# Editing a helical minibinder against CtsR

CtsR, a transcriptional regulator from Bacillales, presents a largely helical surface where leucine and isoleucine lie among acidic, basic and polar side chains. A binder must cover nonpolar surface without stranding charges away from water.

The target sequence: MSNISDIIENYLKQILQAKGKNVIEIKRSEIADQFQCVPSQINYVINTRFTVEKGYIVESKRGGGGYIRIMRVIHQDKSDLIDEIISMVNPTVSQQKTIDVLERLLEEQIVTQREAKIMLSAIGRETLAFQLPLRDEIRARILTSMLRTLKYLNK

The starting 93-residue minibinder: SEELRRLLAQLQNYQARASFLAFLRDEVARNVAEDDAQEAAEEAHGSGDSEYERRQKQRERREAKQHYEYLQRAVEQLQRKIAETQAQIARLQ

Modelled complex:
């Protein structure tokens, strides 16, 4: 499993699922005490595991013992989700953000695992053998084209 | 039953995600192996890279190894969720 970052991530995701609200508020100090870690470790987990590309919105309040609010973004219409993702991946998209998008599309059953593998193979770093920023610009254009096709096919 | 249908859908979802992440992990592993071989060749023969280029390559190599480790942990986590879901399904049958 089993570094502390993974443990904290799983705990927070379990609370989100258990509440059924898709929102939690937590105190950084309480989580740090519970897991015997420093607040910077919690910030690391939030910033790397709860990104907008993964479908989360995080708000934090300054003020020492401030709360972190984590919200799971829910779309009732898959077309709206695809439109949001298109806006996220333009005008450029990195390899890591692309992977996060593909995993979210899998989770939402918009693509199969075979489709996700084919898509990644087509726009992965090895395939797009250009220097930055052109590599990420081209990736965004190709991914957007595929997303528009998916949006049409899901109607 | 509705509970069984829910668990079967959950199982399929975890399996699809595990398959994708395992594919990605294996691709990253190949890239890391290629980077290690390139680094060894450069140590033996030189590379011609500027100092800026060397620092950039080292950053990318570190990020790839960290990415591999994260993906391996993520795959293991999904495999555990698959096993837990399968056990739940077995108890209903």
């Amino acid at each position: 499993m089993s570094n502390i970052s993974d443990i904290i991530e799983n705990y927070l995701k379990q609370i989100l699922q258990a509440k059924g609200k898709n929102v939690i508020e937590i105190k950084r100090s309480e989580i740090a005490d519970q897991f015997q870690c420093v607040p910077s470790q919690i910030n690391y987990v939030i910033n790397t595991r709860f990104t907008v590309e993964k479908g989360y919105i995080v708000e934090s309040k300054r003020g020492g013992g401030g709360y972190i609010r984590i919200m799971r973004v829910i779309h009732q219409d898959k077309s709206d989700l695809i439109d949001e993702i298109i806006s996220m991946v333009n005008p450029t998209v990195s390899q890591q953000k692309t992977i996060d998008v593909l995993e979210r599309l899998l989770e939402e059953q918009i693509v199969t695992q075979r489709e996700a593998k084919i898509m990644l193979s087509a726009i992965g770093r090895e395939t797009l053998a250009f220097q930055l920023p052109l590599r990420d610009e081209i990736r965004a254009r190709i991914l957007t084209s595929m997303l528009r096709t998916l949006k049409y096919l899901n109607k | 039953s509705e509970e069984l249908r829910r668990l079967l859908a959950q199982l399929q979802n975890y399996q699809a995600r595990a398959s994708f992440l395992a594919f990605l992990r294996d691709e990253v592993a190949r890239n890391v192996a290629e980077d290690d071989a390139q680094e060894a060749a450069e140590e033996a023969h030189g590379s011609g890279d500027s100092e800026y280029e060397r620092r950039q390559k080292q950053r990318e190599r570190r990020e790839a190894k960290q990415h591999y480790e994260y993906l391996q942990r993520a795959v293991e986590q999904l495999q555990r969720k698959i096993a837990e879901t399968q056990a739940q399904i077995a108890r209903l049958q």

Every structure and outcome here comes from prediction, and nothing is measured. Each step edits the parent, the best binder so far. Residues belong to the binder unless identified as the target's.

## Step 1: H67D

The predicted effect of H67D, in helix 2, is positive. Histidine only grazes target Q96 and I99, whereas aspartate forms a salt bridge with target R125. That pairing plausibly helps, but the pose also shifts: R17 gains a salt bridge with target E107, and R73 loses one with target D6. This variant becomes the parent.

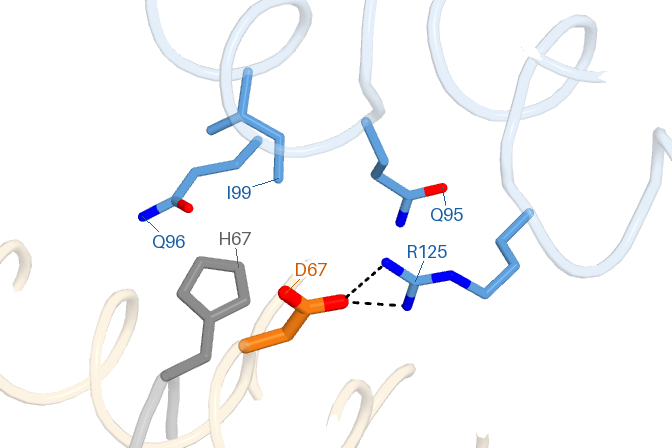
H67D, with the old side chain gray, the new one orange, and target Q95, Q96, I99 and R125 blue. In every panel, a dashed line is a polar contact in that particular model; the text counts only contacts that most of the models share.

## Step 2: R17Y, D67F and R80L

Together these edits score far below the parent and are dropped. In the parent, R17 on helix 1 pairs with target E103 and E107, while D67 and R80 on helix 2 pair with target R125 and D6, respectively. Removing these charges may explain why the variant cannot be placed reliably.

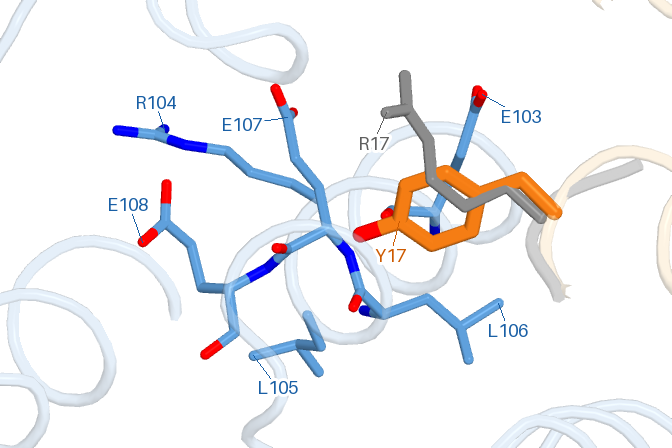
R17Y laid onto the parent's pose, near target E103, L106 and E107.

## Step 3: R54K, Q77W and L78Y

This helix 2 trio underperforms heavily in silico, so the parent stays. R54 has no stable partner, Q77 hydrogen-bonds to target D6 and E9, and L78 brushes target E103. Bulky aromatics may suit these acidic surroundings poorly, though no dependable pose emerges to show it.

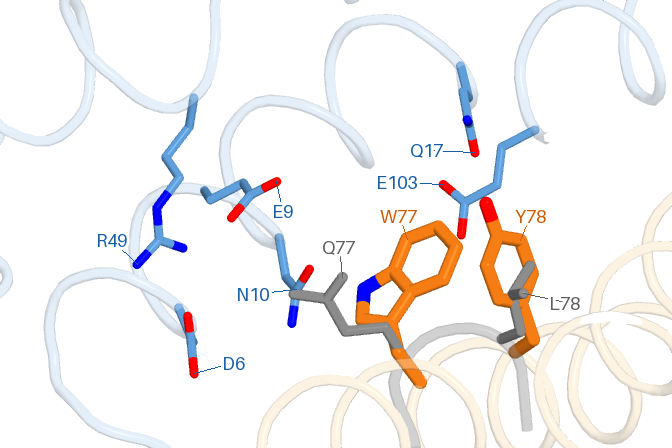
Q77W and L78Y with target D6, E9, N10, R49 and E103.

## Step 4: V28H

V28H, in helix 1, scores below the parent and is discarded. Valine makes no lasting contact, while histidine hydrogen-bonds to target Q95. However, F20 loses its packing against target L120, suggesting that a new hydrogen bond need not repay lost nonpolar contact.

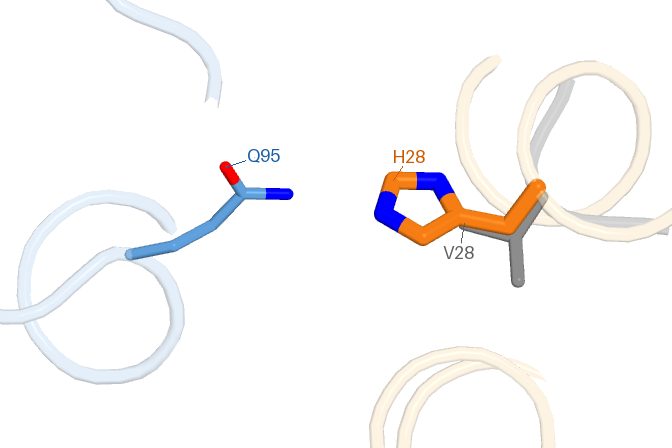
V28H beside target Q95.

## Step 5: R17Q, D67G and Q77R

The predicted effect of this set is strongly negative, and the parent stands. The edits remove the charges that pair with target E103, E107 and R125, and replace the glutamine bonded to target D6 and E9. Glycine may also loosen helix 2. With the pose uncertain, these causes cannot be separated.

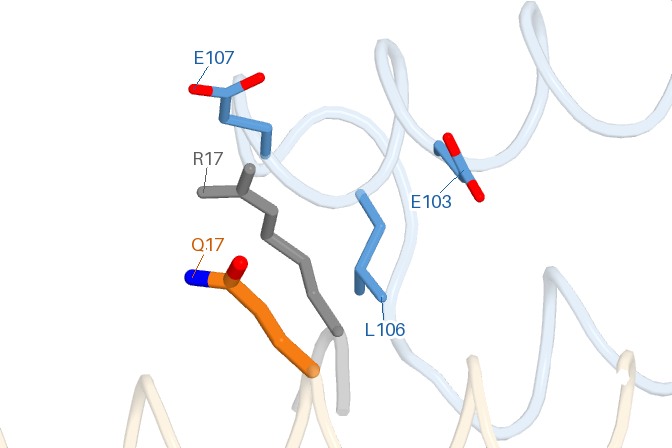
R17Q with target E103, L106 and E107.

## Step 6: F23Q and L71M

Combined, F23Q and L71M score far below the parent and are not kept. F23 on helix 1 lies against target K117, and L71 on helix 2 against target I99. The variant finds no convincing pose, perhaps because glutamine covers lysine's hydrocarbon stem less well than a ring does, although methionine may contribute.

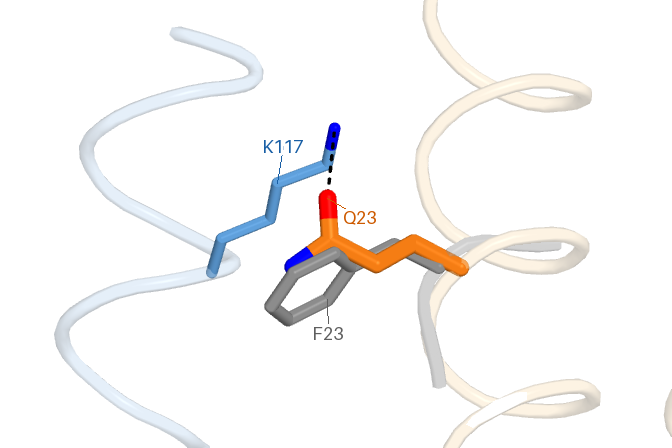
F23Q beside target K117.

## Step 7: R73Q

R73Q leaves the prediction essentially unchanged. This helix 2 arginine sits near the like charge of target R49, and glutamine instead lightly touches target Y44. Relieving the apparent repulsion brings no clear benefit, so R73 stays.

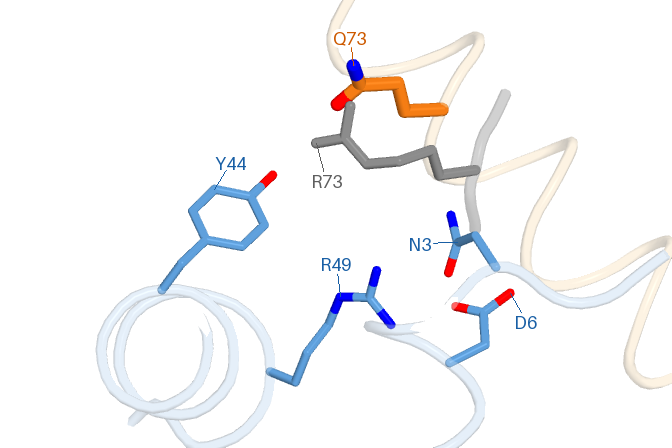
R73Q with target N3, D6, Y44 and R49.

## Step 8: F20V and Q77R

This pair greatly outperforms the parent in silico and is carried forward. On helix 1, the smaller V20 keeps contact with target L106, A116 and K117, loses target L102 and L120, and adds target Q113. R77 trades hydrogen bonds to target D6 and E9 for packing against target R49, despite their like charges.

These local changes do not readily explain the gain. New salt bridges from E60 to target R125 and R135 may contribute, and neither edit can be credited alone.

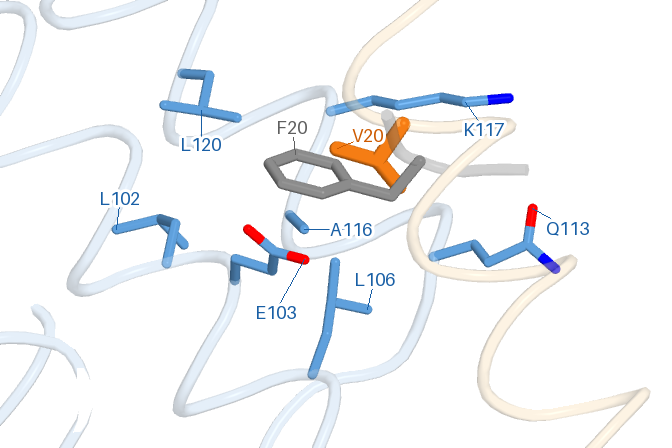
F20V among target L102, L106, Q113, A116, K117 and L120.

## Step 9: N31Q, D67H and R77E

These edits have a large negative predicted effect and are dropped. In the parent, N31 touches target E126, D67 pairs with target R125, and R77 rests against target R49. The variant has no reliable placement. Losing the salt bridge while reversing another charge may be responsible, but no edit is isolated.

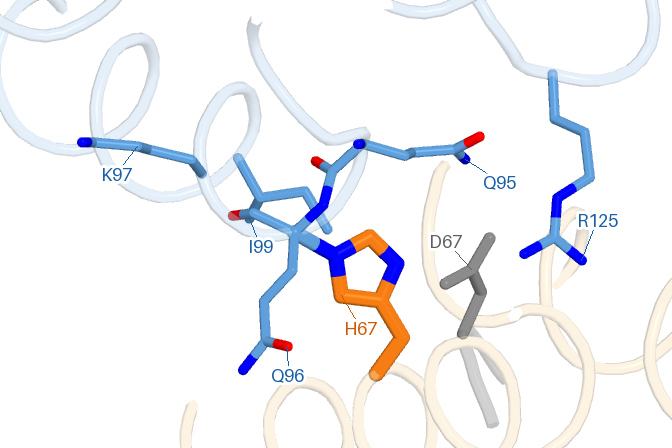
D67H with target Q95, Q96, I99 and R125.

## Step 10: V20F, L24A and E27V

With these helix 1 edits, the design scores far above the parent and replaces it. The restored F20 reaches target I99, L102, E103 and L120 as well as target L106, A116 and K117. A24 keeps target I99 but releases target L120, which F23 now contacts. V27 skims target Q95 and L120, where glutamate skimmed target S121.

Shrinking residue 24, a helical turn from F20, plausibly lets the ring settle more fully, though the gain belongs to the whole set.

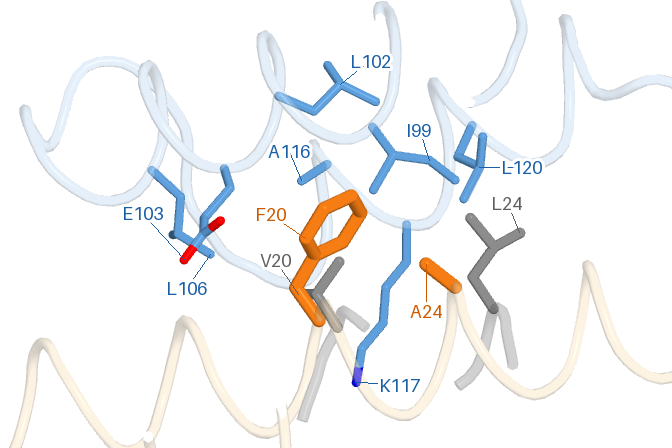
V20F and L24A among target I99, L102, E103, L106, A116, K117 and L120.

## Step 11: V27I, N31E and K81L

The predicted effect of this trio is neutral, so the parent remains. I27 packs against target L120, E31 adds a salt bridge with target R125, and L81 removes a positive charge near target K13. Each looks helpful, and the contacts do not explain the flat result.

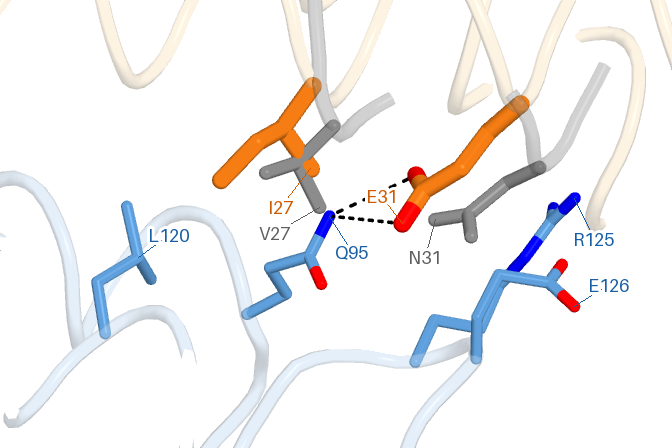
N31E and V27I with target Q95, L120, R125 and E126.

## Step 12: F20M and L71H

In silico, F20M with L71H underperforms by a wide margin and is discarded. Methionine loses the ring's contacts with target I99, K117 and L120. Histidine still meets target I99, but sets a polar group against it. Either change could weaken the modelled nonpolar packing.

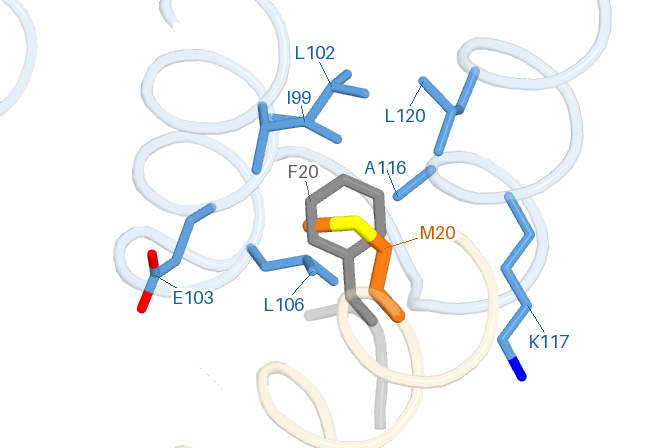
F20M among target I99, L102, L106, A116, K117 and L120.

## Step 13: D67H

On its own, D67H scores about level with the parent, which keeps D67. Both side chains rest against target Q96. Aspartate no longer pairs with target R125 in this parent, which may explain why its advantage from step 1 has faded.

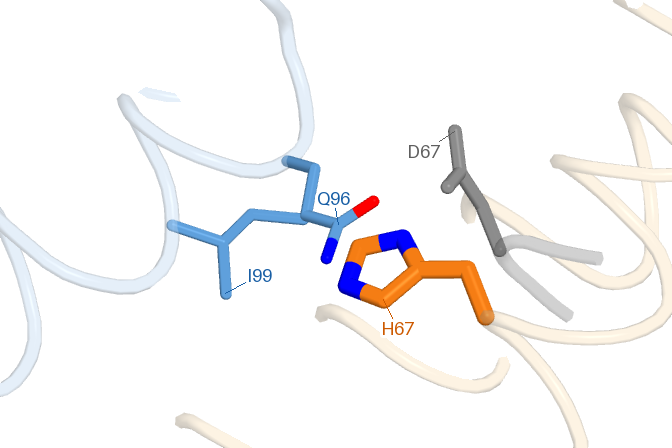
D67H beside target Q96 and I99.

## Step 14: F23Y

F23Y makes little predicted difference and is not adopted. Both rings lie against target K117 and L120, so the added hydroxyl appears tolerated without being useful.

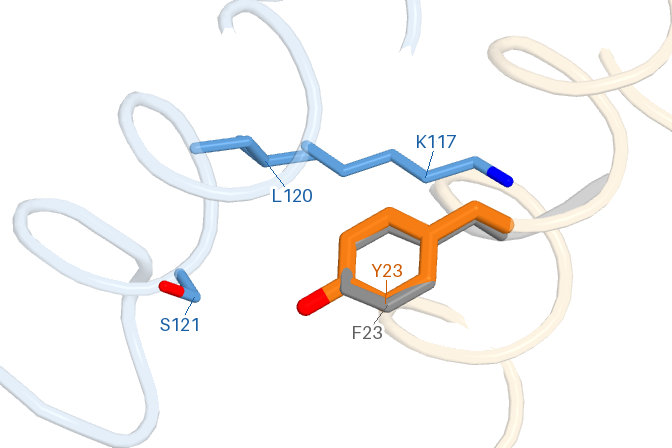
F23Y with target K117, L120 and S121.

## Step 15: F20D, L21H and E60F

This combination falls far below the parent in silico and is dropped. F20D puts a charge where the ring fills a largely nonpolar site, L21H alters a contact with target E103, and E60F removes the partner of target R135. No trustworthy pose results. Burying aspartate is probably costly, though it is not tested alone.

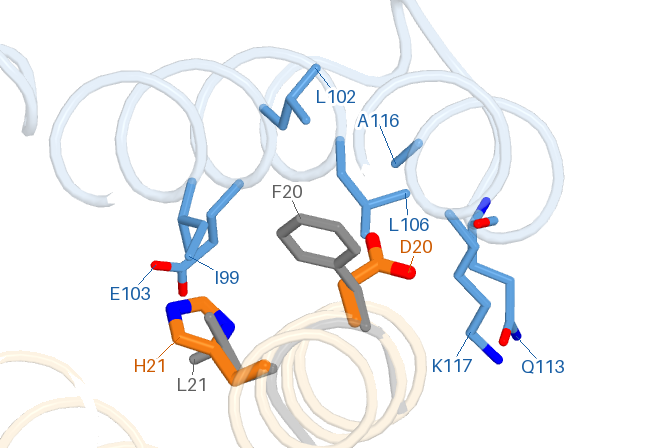
F20D and L21H laid onto the parent's pose, near target I99, L102, E103, L106 and A116.

## Step 16: F23W and R77E

Together, F23W and R77E roughly match the parent in silico, and neither is kept. Tryptophan holds target K117 but loses target L120. Glutamate gives up arginine's salt bridge with target E9 and its packing against target D6 and R49, merely brushing target N10. Those contacts seem dispensable here.

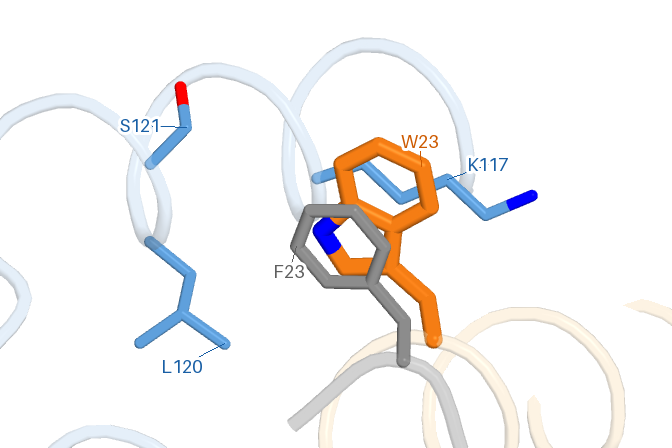
F23W with target K117, L120 and S121.

## Step 17: S19E and A24I

For these helix 1 edits the predicted effect is sharply negative, and the parent stays. E19 loses serine's hydrogen bond to target K117, and I24 contacts target L120 instead of target I99. F20 also loses target I99 and E103, consistent with crowding by the larger residue 24, although S19E may share the blame. New salt bridges to target R125 and R135 do not rescue the design.

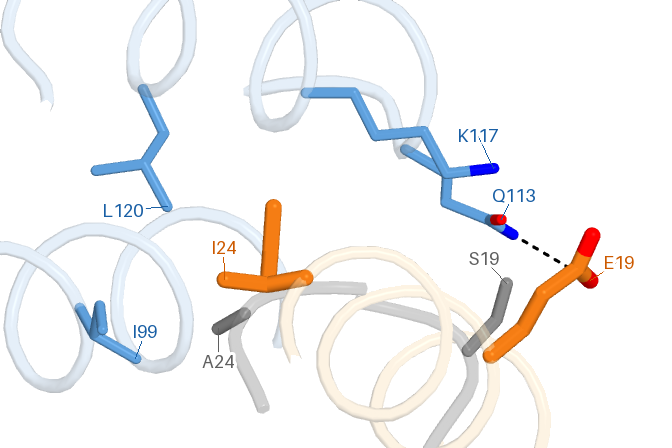
S19E and A24I with target I99, Q113, K117 and L120.

## The resulting design

The best design comes from step 10 and scores far above the start, with a confidently predicted interface. It carries L24A, E27V, H67D and Q77R, with F20 restored.

Its sequence: SEELRRLLAQLQNYQARASFLAFARDVVARNVAEDDAQEAAEEAHGSGDSEYERRQKQRERREAKQDYEYLQRAVERLQRKIAETQAQIARLQ

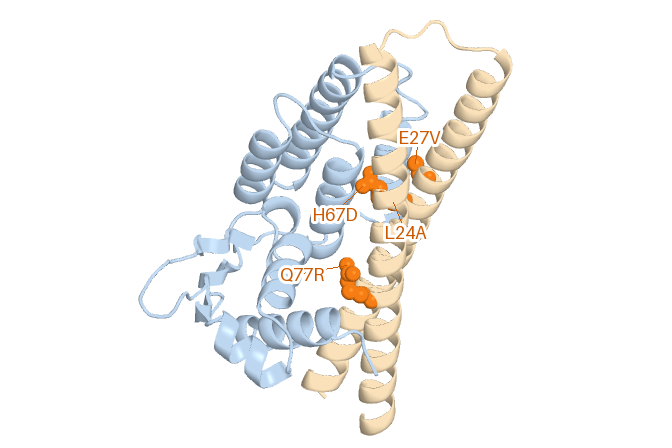
The final complex, with the target pale blue, the binder pale orange and side chains that differ from the start as orange spheres.

## What CtsR wants from a binder

The predictions favor an interface centred on helix 1, with phenylalanine at 20 lying among target I99, L102, L106, A116 and L120, and a small residue at 24. Valine at 20 also appears in an improved design, so the preference may depend on its neighbours. Position 23 accepts several aromatics against target K117, and leucine at 71 covers target I99.

Around this centre, the favored design has complementary polar groups: R17 with target E103 and E107, S19 with target Q113 and K117, R80 with target D6, and D35 and E60 with target R125 and R135, respectively. Positions 67 and 77 tolerate change in the final setting.

Although the evidence comes mostly from combined edits, the predictions disfavor charge at 20, polar replacements such as glutamine at 23 or histidine at 71, bulk at 24 alongside glutamate at 19, and removing several salt bridges at once. They also argue against adding peripheral polar contacts at the expense of packing around F20.